Mutating a nanobody against the RodZ-like C-terminal domain

A lone tryptophan marks a patch of strands and loops on the target, a bacterial cytoskeleton protein RodZ-like C-terminal domain-containing protein. Every structure and binding effect described here is computed, and none is measured.

Target: MATPSPSEAVKRPQIPAKYVLTVSAQEDSWIKVSIDQGTPSEHTLKAGGQIRLEGQNGFNLLIGNAGGIRLNLDGKPVQVPGKRGEVVNLHLP

Starting nanobody: QVQLVESGGGSVQAGGSLRLSCAASGKTSSLKVVGWFRQAPGKEREGVAALFIDFDIAYYADSVKGRFTVSLDNAKNTVYLQMNSLKPEDTALYYCAATDRLERWTLSESSYDYWGQGTQVTVSA

Numbering runs sequentially along each chain, without an antibody scheme. Residues belong to the nanobody unless marked as the target's. Each variant is built on, and compared with, the best design so far, called the baseline.

1. What does enlarging two CDR2 rings with p.Phe52Trp + p.Phe55Trp do? The variant is predicted to bind more weakly. Phe52 rests on target Leu62 and Val87, while Phe55 lies against target Lys32, Asn60, Leu61, Leu62 and Asn89. Tryptophans may crowd this surface, but the variant cannot be placed reliably.

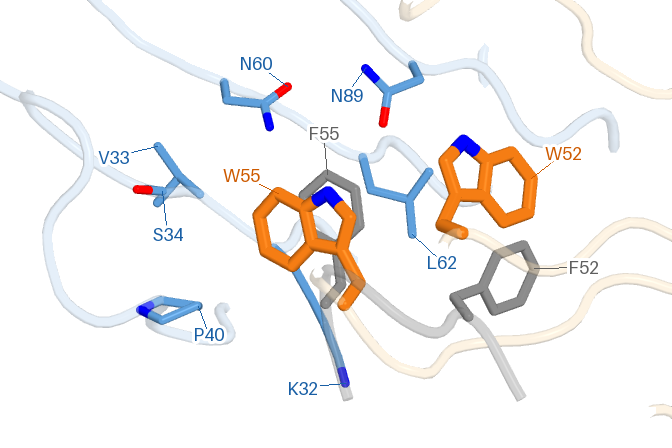
The p.Phe52Trp + p.Phe55Trp mutations near target Lys32, Leu62 and Asn89, with old side chains gray, new ones orange and target residues blue. These views use one predicted model apiece and draw its polar contacts as dashes; the text goes by what most predictions agree on, which may be fewer bonds.

2. How does p.Leu102Ile + p.Glu103Thr fare in CDR3? It is far inferior by the score. Leu102 packs against target Leu62 and Asn89, sharing a backbone hydrogen bond with the latter, while Glu103 only grazes target Val87 to Asn89. Both replacements branch close to the backbone, which could reshape the loop, though no dependable pose shows this.

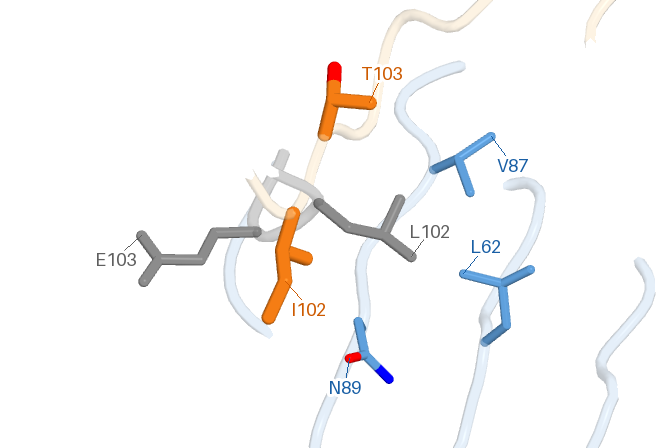
The p.Leu102Ile + p.Glu103Thr variant laid onto the earlier pose, near target Leu62, Val87 and Asn89.

3. What follows from p.Asp56Glu + p.Leu102Glu? The pair is predicted to diminish binding. Asp56 in CDR2 has a backbone-mediated hydrogen bond with target Lys32. The new arrangement is uncertain, but Glu102 would put a charge beside nonpolar target Leu62, a plausible cost.

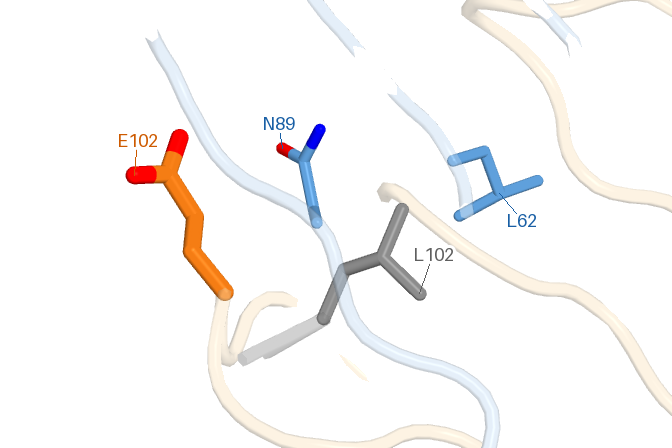
The p.Leu102Glu mutation laid onto the earlier pose, beside target Leu62 and Asn89.

4. How does p.Leu102Phe + p.Arg104Asn compare? It underperforms in silico. Arg104 in CDR3 leans on target Gly82 and forms a salt bridge with target Glu86, although target Lys83 is nearby. Neutral asparagine cannot keep that bridge, and phenylalanine needs more room than leucine. With no trustworthy pose, either could be responsible.

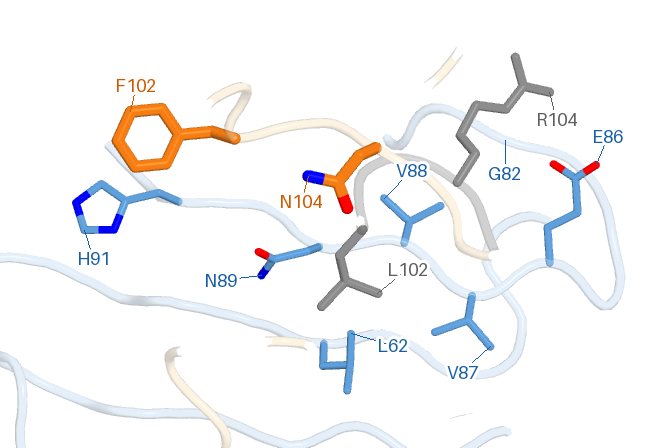
The p.Leu102Phe + p.Arg104Asn mutations near target Leu62, Glu86 and Asn89.

5. What happens when CDR3 receives p.Arg104Val + p.Trp105Phe? Weaker binding is predicted. Trp105 covers target Val87 and pairs with it backbone to backbone. A smaller ring may cover less, and valine forfeits the salt bridge, but the new contacts are unresolved.

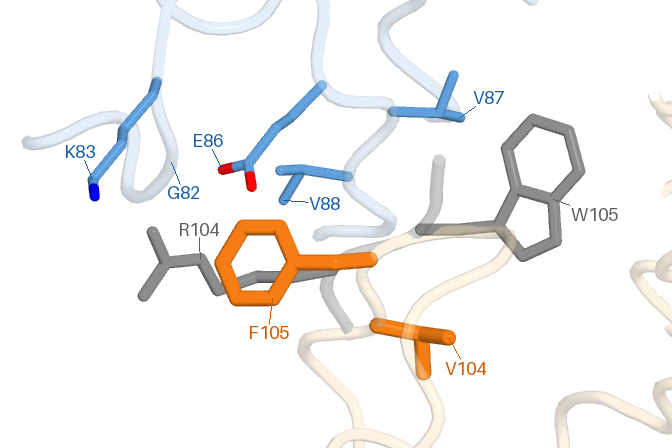
The p.Arg104Val + p.Trp105Phe mutations near target Gly82, Glu86 and Val87.

6. Where does p.Phe52Pro + p.Leu102Phe stand? By the score it is inferior. Both original residues touch target Leu62. Proline would remove a ring from that patch and constrain the CDR2 backbone, though the variant's placement is too doubtful to confirm this as the cause.

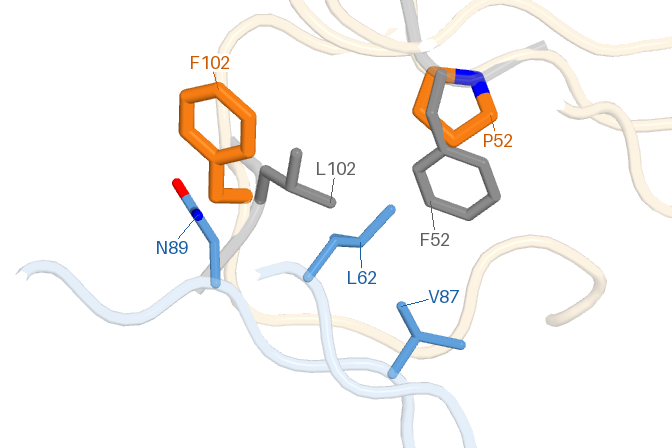
The p.Phe52Pro + p.Leu102Phe variant laid onto the earlier pose, near target Leu62, Val87 and Asn89.

7. What is the effect of p.Phe55Trp + p.Arg104Glu? The variant is predicted to bind more weakly and has no settled pose. Glu104 might suit target Lys83 but would repel target Glu86. Tryptophan at 55 again accompanies a loss, without being tested alone.

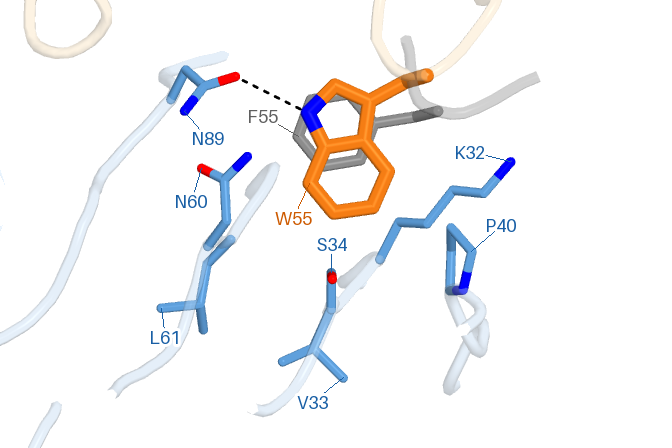
The p.Phe55Trp mutation among target Lys32, Pro40, Asn60 and Asn89.

8. What comes of removing charges with p.Asp56Asn + p.Arg101Gly? This variant underperforms in silico, with its position undetermined. Asparagine nearly matches aspartate in shape, and Arg101 in CDR3 has no lasting target contact, so the contacts offer little explanation. Glycine might loosen the loop.

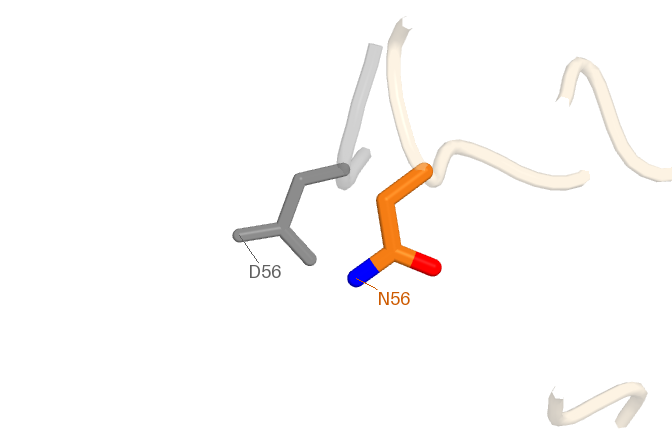
The p.Asp56Asn mutation, with no target residue close enough to draw.

9. How does CDR2 respond to p.Asp54Tyr + p.Asp56Tyr? The mutations are predicted to diminish binding. Asp54 only brushes target Pro40, and Asp56 hydrogen-bonds to target Lys32. Large rings on both sides of Phe55 may fit poorly, though no clear pose emerges.

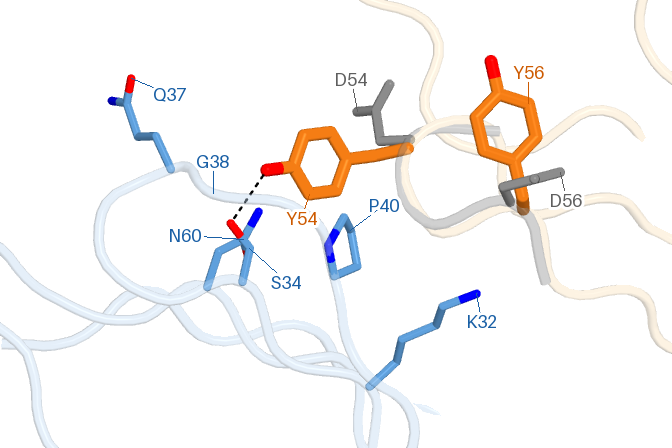
The p.Asp54Tyr + p.Asp56Tyr mutations near target Lys32, Pro40 and Asn60.

10. What does p.Ile57Asn + p.Trp105Leu bring? The result is inferior by the score. Ile57 in CDR2 sits against target Trp30, Lys32 and Glu42. The new pose is unreliable, but polar asparagine there and a smaller side chain over target Val87 would both reduce nonpolar contact.

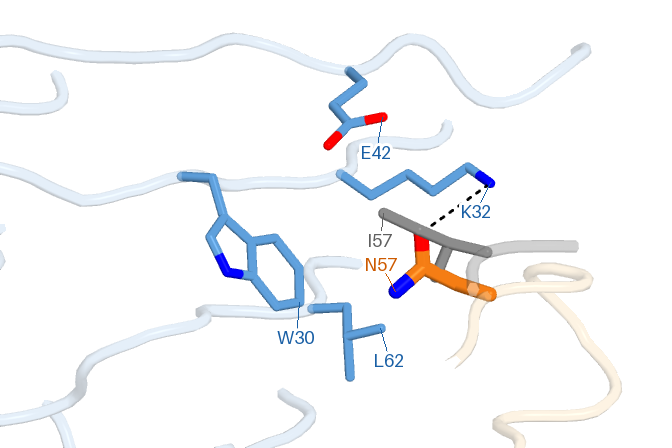
The p.Ile57Asn mutation near target Trp30, Lys32, Glu42 and Leu62.

11. How do the conservative swaps p.Leu102Ile + p.Thr106Ser perform? They underperform in silico, and the complex is poorly defined. Thr106 in CDR3 rests on target Glu86, and serine lacks its methyl group. That loss, or altered packing at 102, may matter in this baseline.

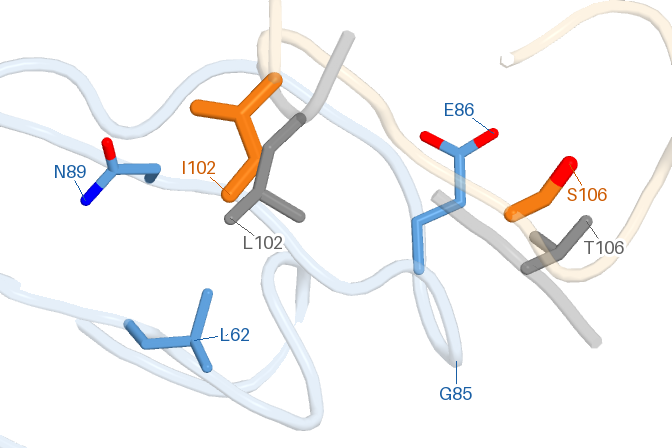
The p.Leu102Ile + p.Thr106Ser mutations near target Leu62, Glu86 and Asn89.

12. What results from p.Ile57Tyr + p.Glu103Thr? The variant is predicted to bind more tightly and becomes the baseline. Tyr57 keeps target Trp30 and Lys32 and trades target Glu42 for Leu62, a setting that plausibly suits a broad ring. Thr103 now meets target Leu90. The pose shifts, bringing Phe52 against target Asn89, Tyr59 against target Val87 and Leu102 against target His91. Phe55 leaves target Asn89, and both it and Asp56 lose their hydrogen bonds to target Lys32. Although p.Glu103Thr also appears in variant 2, neither mutation is isolated.

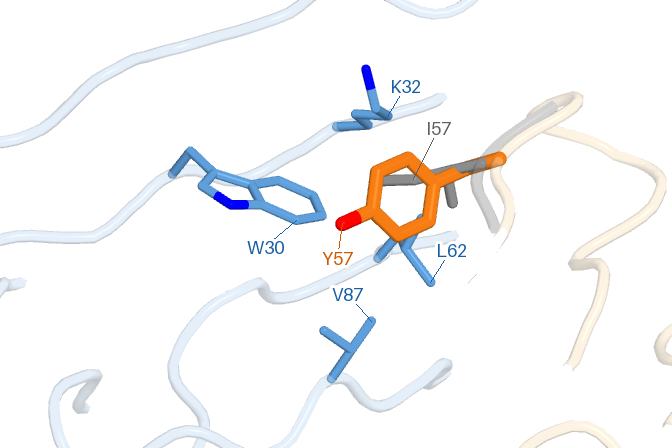
The p.Ile57Tyr mutation near target Trp30, Lys32, Leu62 and Val87, with the old binder laid onto the new pose.

13. What about adding positive charges to CDR2 with p.Phe52Arg + p.Tyr59Lys? Much weaker binding is predicted. Both rings touch target Val87, and Phe52 also contacts target Leu62 and Asn89. Long cations probably suit this largely nonpolar patch poorly, though no credible pose is available.

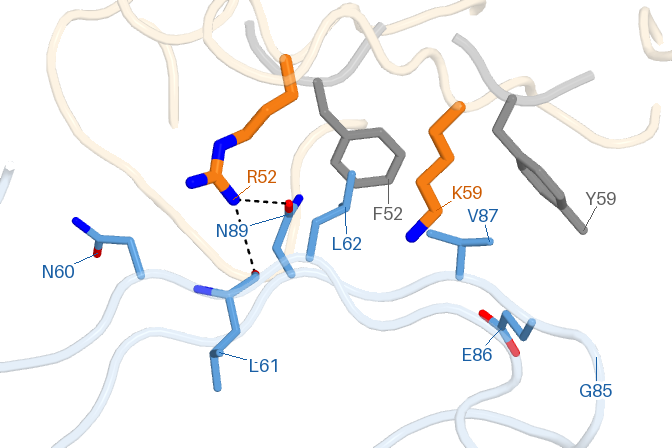
The p.Phe52Arg + p.Tyr59Lys mutations near target Leu62, Val87 and Asn89.

14. How does p.Phe52Asn + p.Trp105Thr turn out? It is inferior by the score. Asn52 exchanges ring packing for a hydrogen bond to target Asn89, which also gains bonds from Tyr59 and Thr103. Phe55 reaches target Ser34. However, Thr105 makes no lasting contact where Trp105 lay against target Glu86, Tyr57 leaves target Lys32, and Leu102 leaves target His91. The lost packing may outweigh the new bonds.

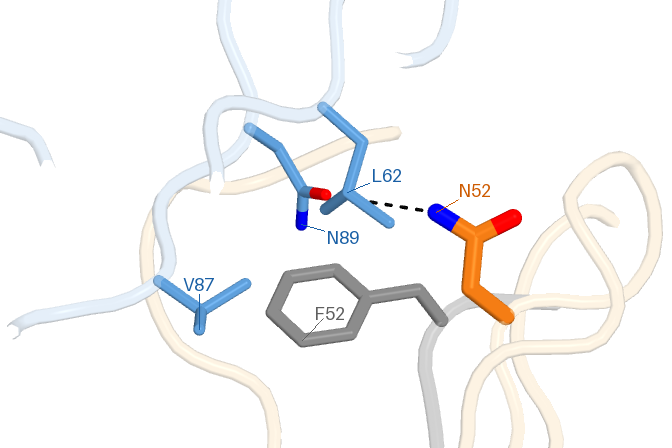
The p.Phe52Asn mutation beside target Leu62, Val87 and Asn89.

15. What is the outcome of p.Phe55Val + p.Thr103Ser? It underperforms badly in silico. Phe55 now spans target Lys32, Val33, Pro40 and Asn60 to Leu62, more than valine is likely to cover. Serine also trims the side chain touching target Leu90. The variant's own contacts remain uncertain.

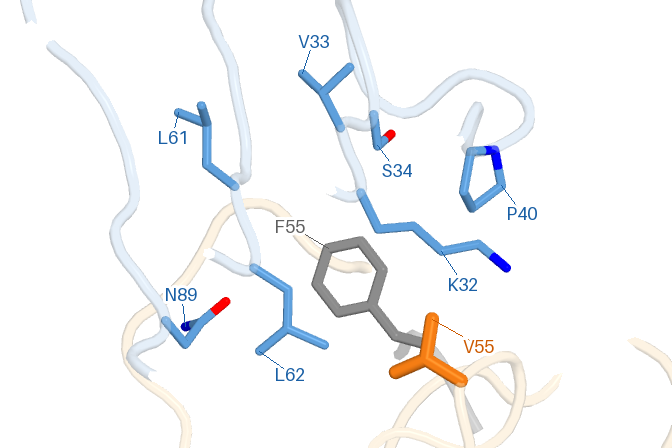
The p.Phe55Val mutation among target Lys32, Val33, Pro40 and Leu62.

16. What does p.Asp54Glu + p.Phe55Gly do? It is predicted to diminish binding sharply, with no convincing pose. Asp54 hydrogen-bonds to target Asn60 in this baseline, and a longer acid may miss it. Glycine removes the Phe55 ring entirely, so together with variant 15 this suggests that the ring is an anchor.

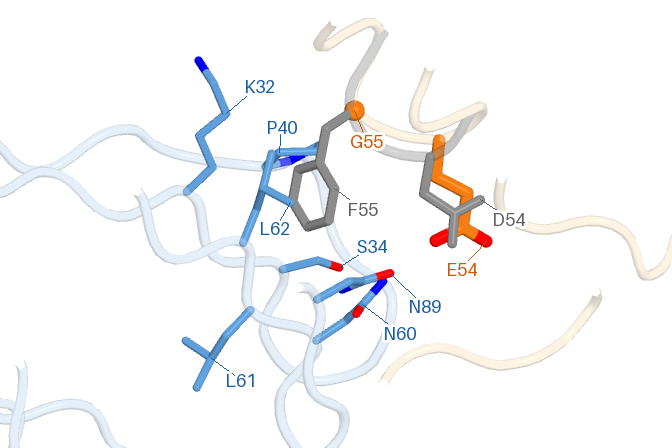
The p.Asp54Glu + p.Phe55Gly variant laid onto the earlier pose, near target Lys32, Pro40 and Asn60.

17. How does p.Lys32Glu + p.Asp54Leu affect the design? It outperforms the baseline in silico and replaces it. The nanobody's Lys32, in CDR1, has no stable contact, whereas Glu32 hydrogen-bonds to target His91. Leu54 gives up the bond to target Asn60 for nonpolar contact with target Pro40. Thr103 and Trp105 gain backbone pairing with target His91 and Asn89, respectively. Any of these changes could contribute.

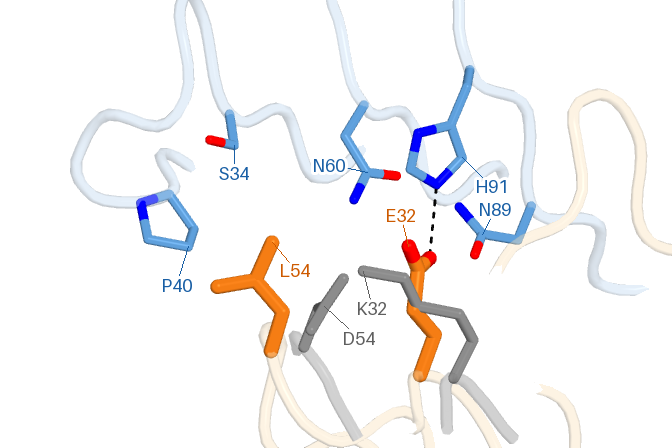
The p.Lys32Glu + p.Asp54Leu mutations near target Pro40, Asn60 and His91.

18. What follows from p.Tyr59Glu + p.Arg104Ala? The variant is far inferior by the score. Glu59 only skims target Val87, where tyrosine packed. Arg104 lies against target Leu90 in this baseline, but alanine merely grazes target Val87 and Val88. Leu54 gains contact with target Asn60 and Leu102 with target Asn89, yet the backbone pairing of Thr103 and Trp105 disappears, suggesting a less securely seated CDR3.

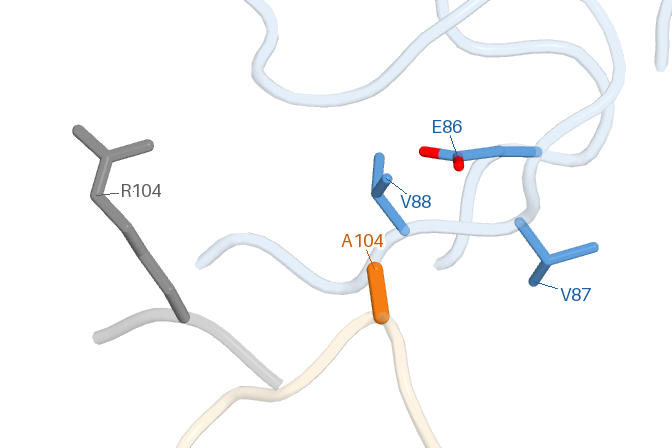
The p.Arg104Ala mutation near target Glu86, Val87 and Val88, with the old binder laid onto the new pose.

19. How does p.Phe52His + p.Leu102Ile compare? It is predicted to boost binding and is carried forward. His52 replaces packing with a hydrogen bond to target Asn89, as Asn52 did, but retains a ring and here has Trp105 intact. Ile102 just brushes target Asn89, much as Leu102 brushed target His91, so the position now seems peripheral, unlike in variants 2 and 11. Glu32 gains a bond to target Asn60, Phe55 reaches target Ser34, and Thr103 shifts its backbone pairing from target His91 to Asn89. Trp105 loses its pairing with target Asn89, and Tyr59 leaves target Val87. The credit cannot be divided between the mutations.

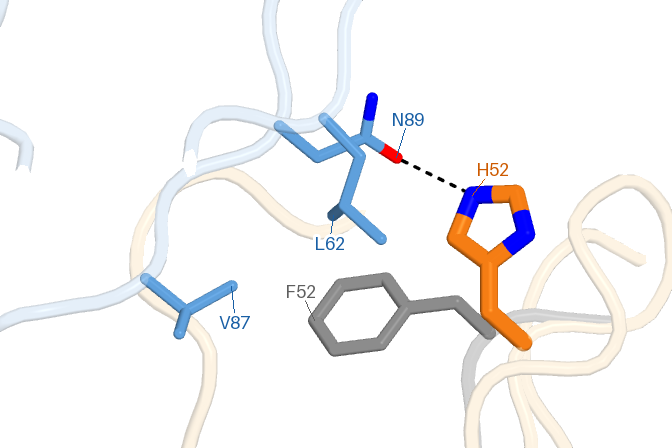
The p.Phe52His mutation beside target Leu62, Val87 and Asn89.

The best design overall is variant 19, carrying p.Lys32Glu + p.Phe52His + p.Asp54Leu + p.Ile57Tyr + p.Leu102Ile + p.Glu103Thr. It is far superior to the start by the score, and its modelled interface is confident.

Final nanobody: QVQLVESGGGSVQAGGSLRLSCAASGKTSSLEVVGWFRQAPGKEREGVAALHILFDYAYYADSVKGRFTVSLDNAKNTVYLQMNSLKPEDTALYYCAATDRITRWTLSESSYDYWGQGTQVTVSA

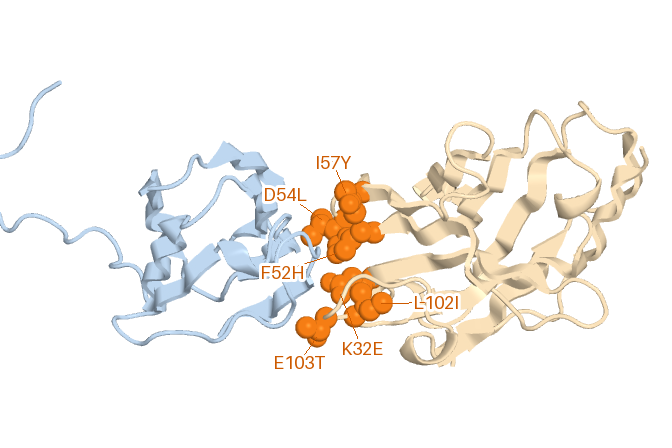
The whole final complex, with the target pale blue, the nanobody pale orange and side chains that differ from the start as orange spheres.

For this target, the predictions favor ring and nonpolar packing from CDR2: Phe55 across target Lys32 to Ser34, Pro40, Asn60 and Leu62; Tyr57 against target Trp30, Lys32, Leu62 and Val87; and Leu54 on target Pro40. They favor hydrogen-bonding partners alongside, with Glu32 reaching target Asn60 and His91, His52 reaching target Asn89, and Arg101 reaching target His91. In CDR3, they favor backbone pairing of Thr103 with target Asn89 and of Trp105 with target Val87, which Trp105 also covers, plus Arg104 resting on target Gly82 and forming a salt bridge with target Glu86.

The predictions disfavor shrinking or enlarging Phe55, shrinking Trp105, replacing Arg104, and putting charged side chains at 52 or 59. Because every variant changes two residues, these preferences are inferred from pairs and may depend on the baseline.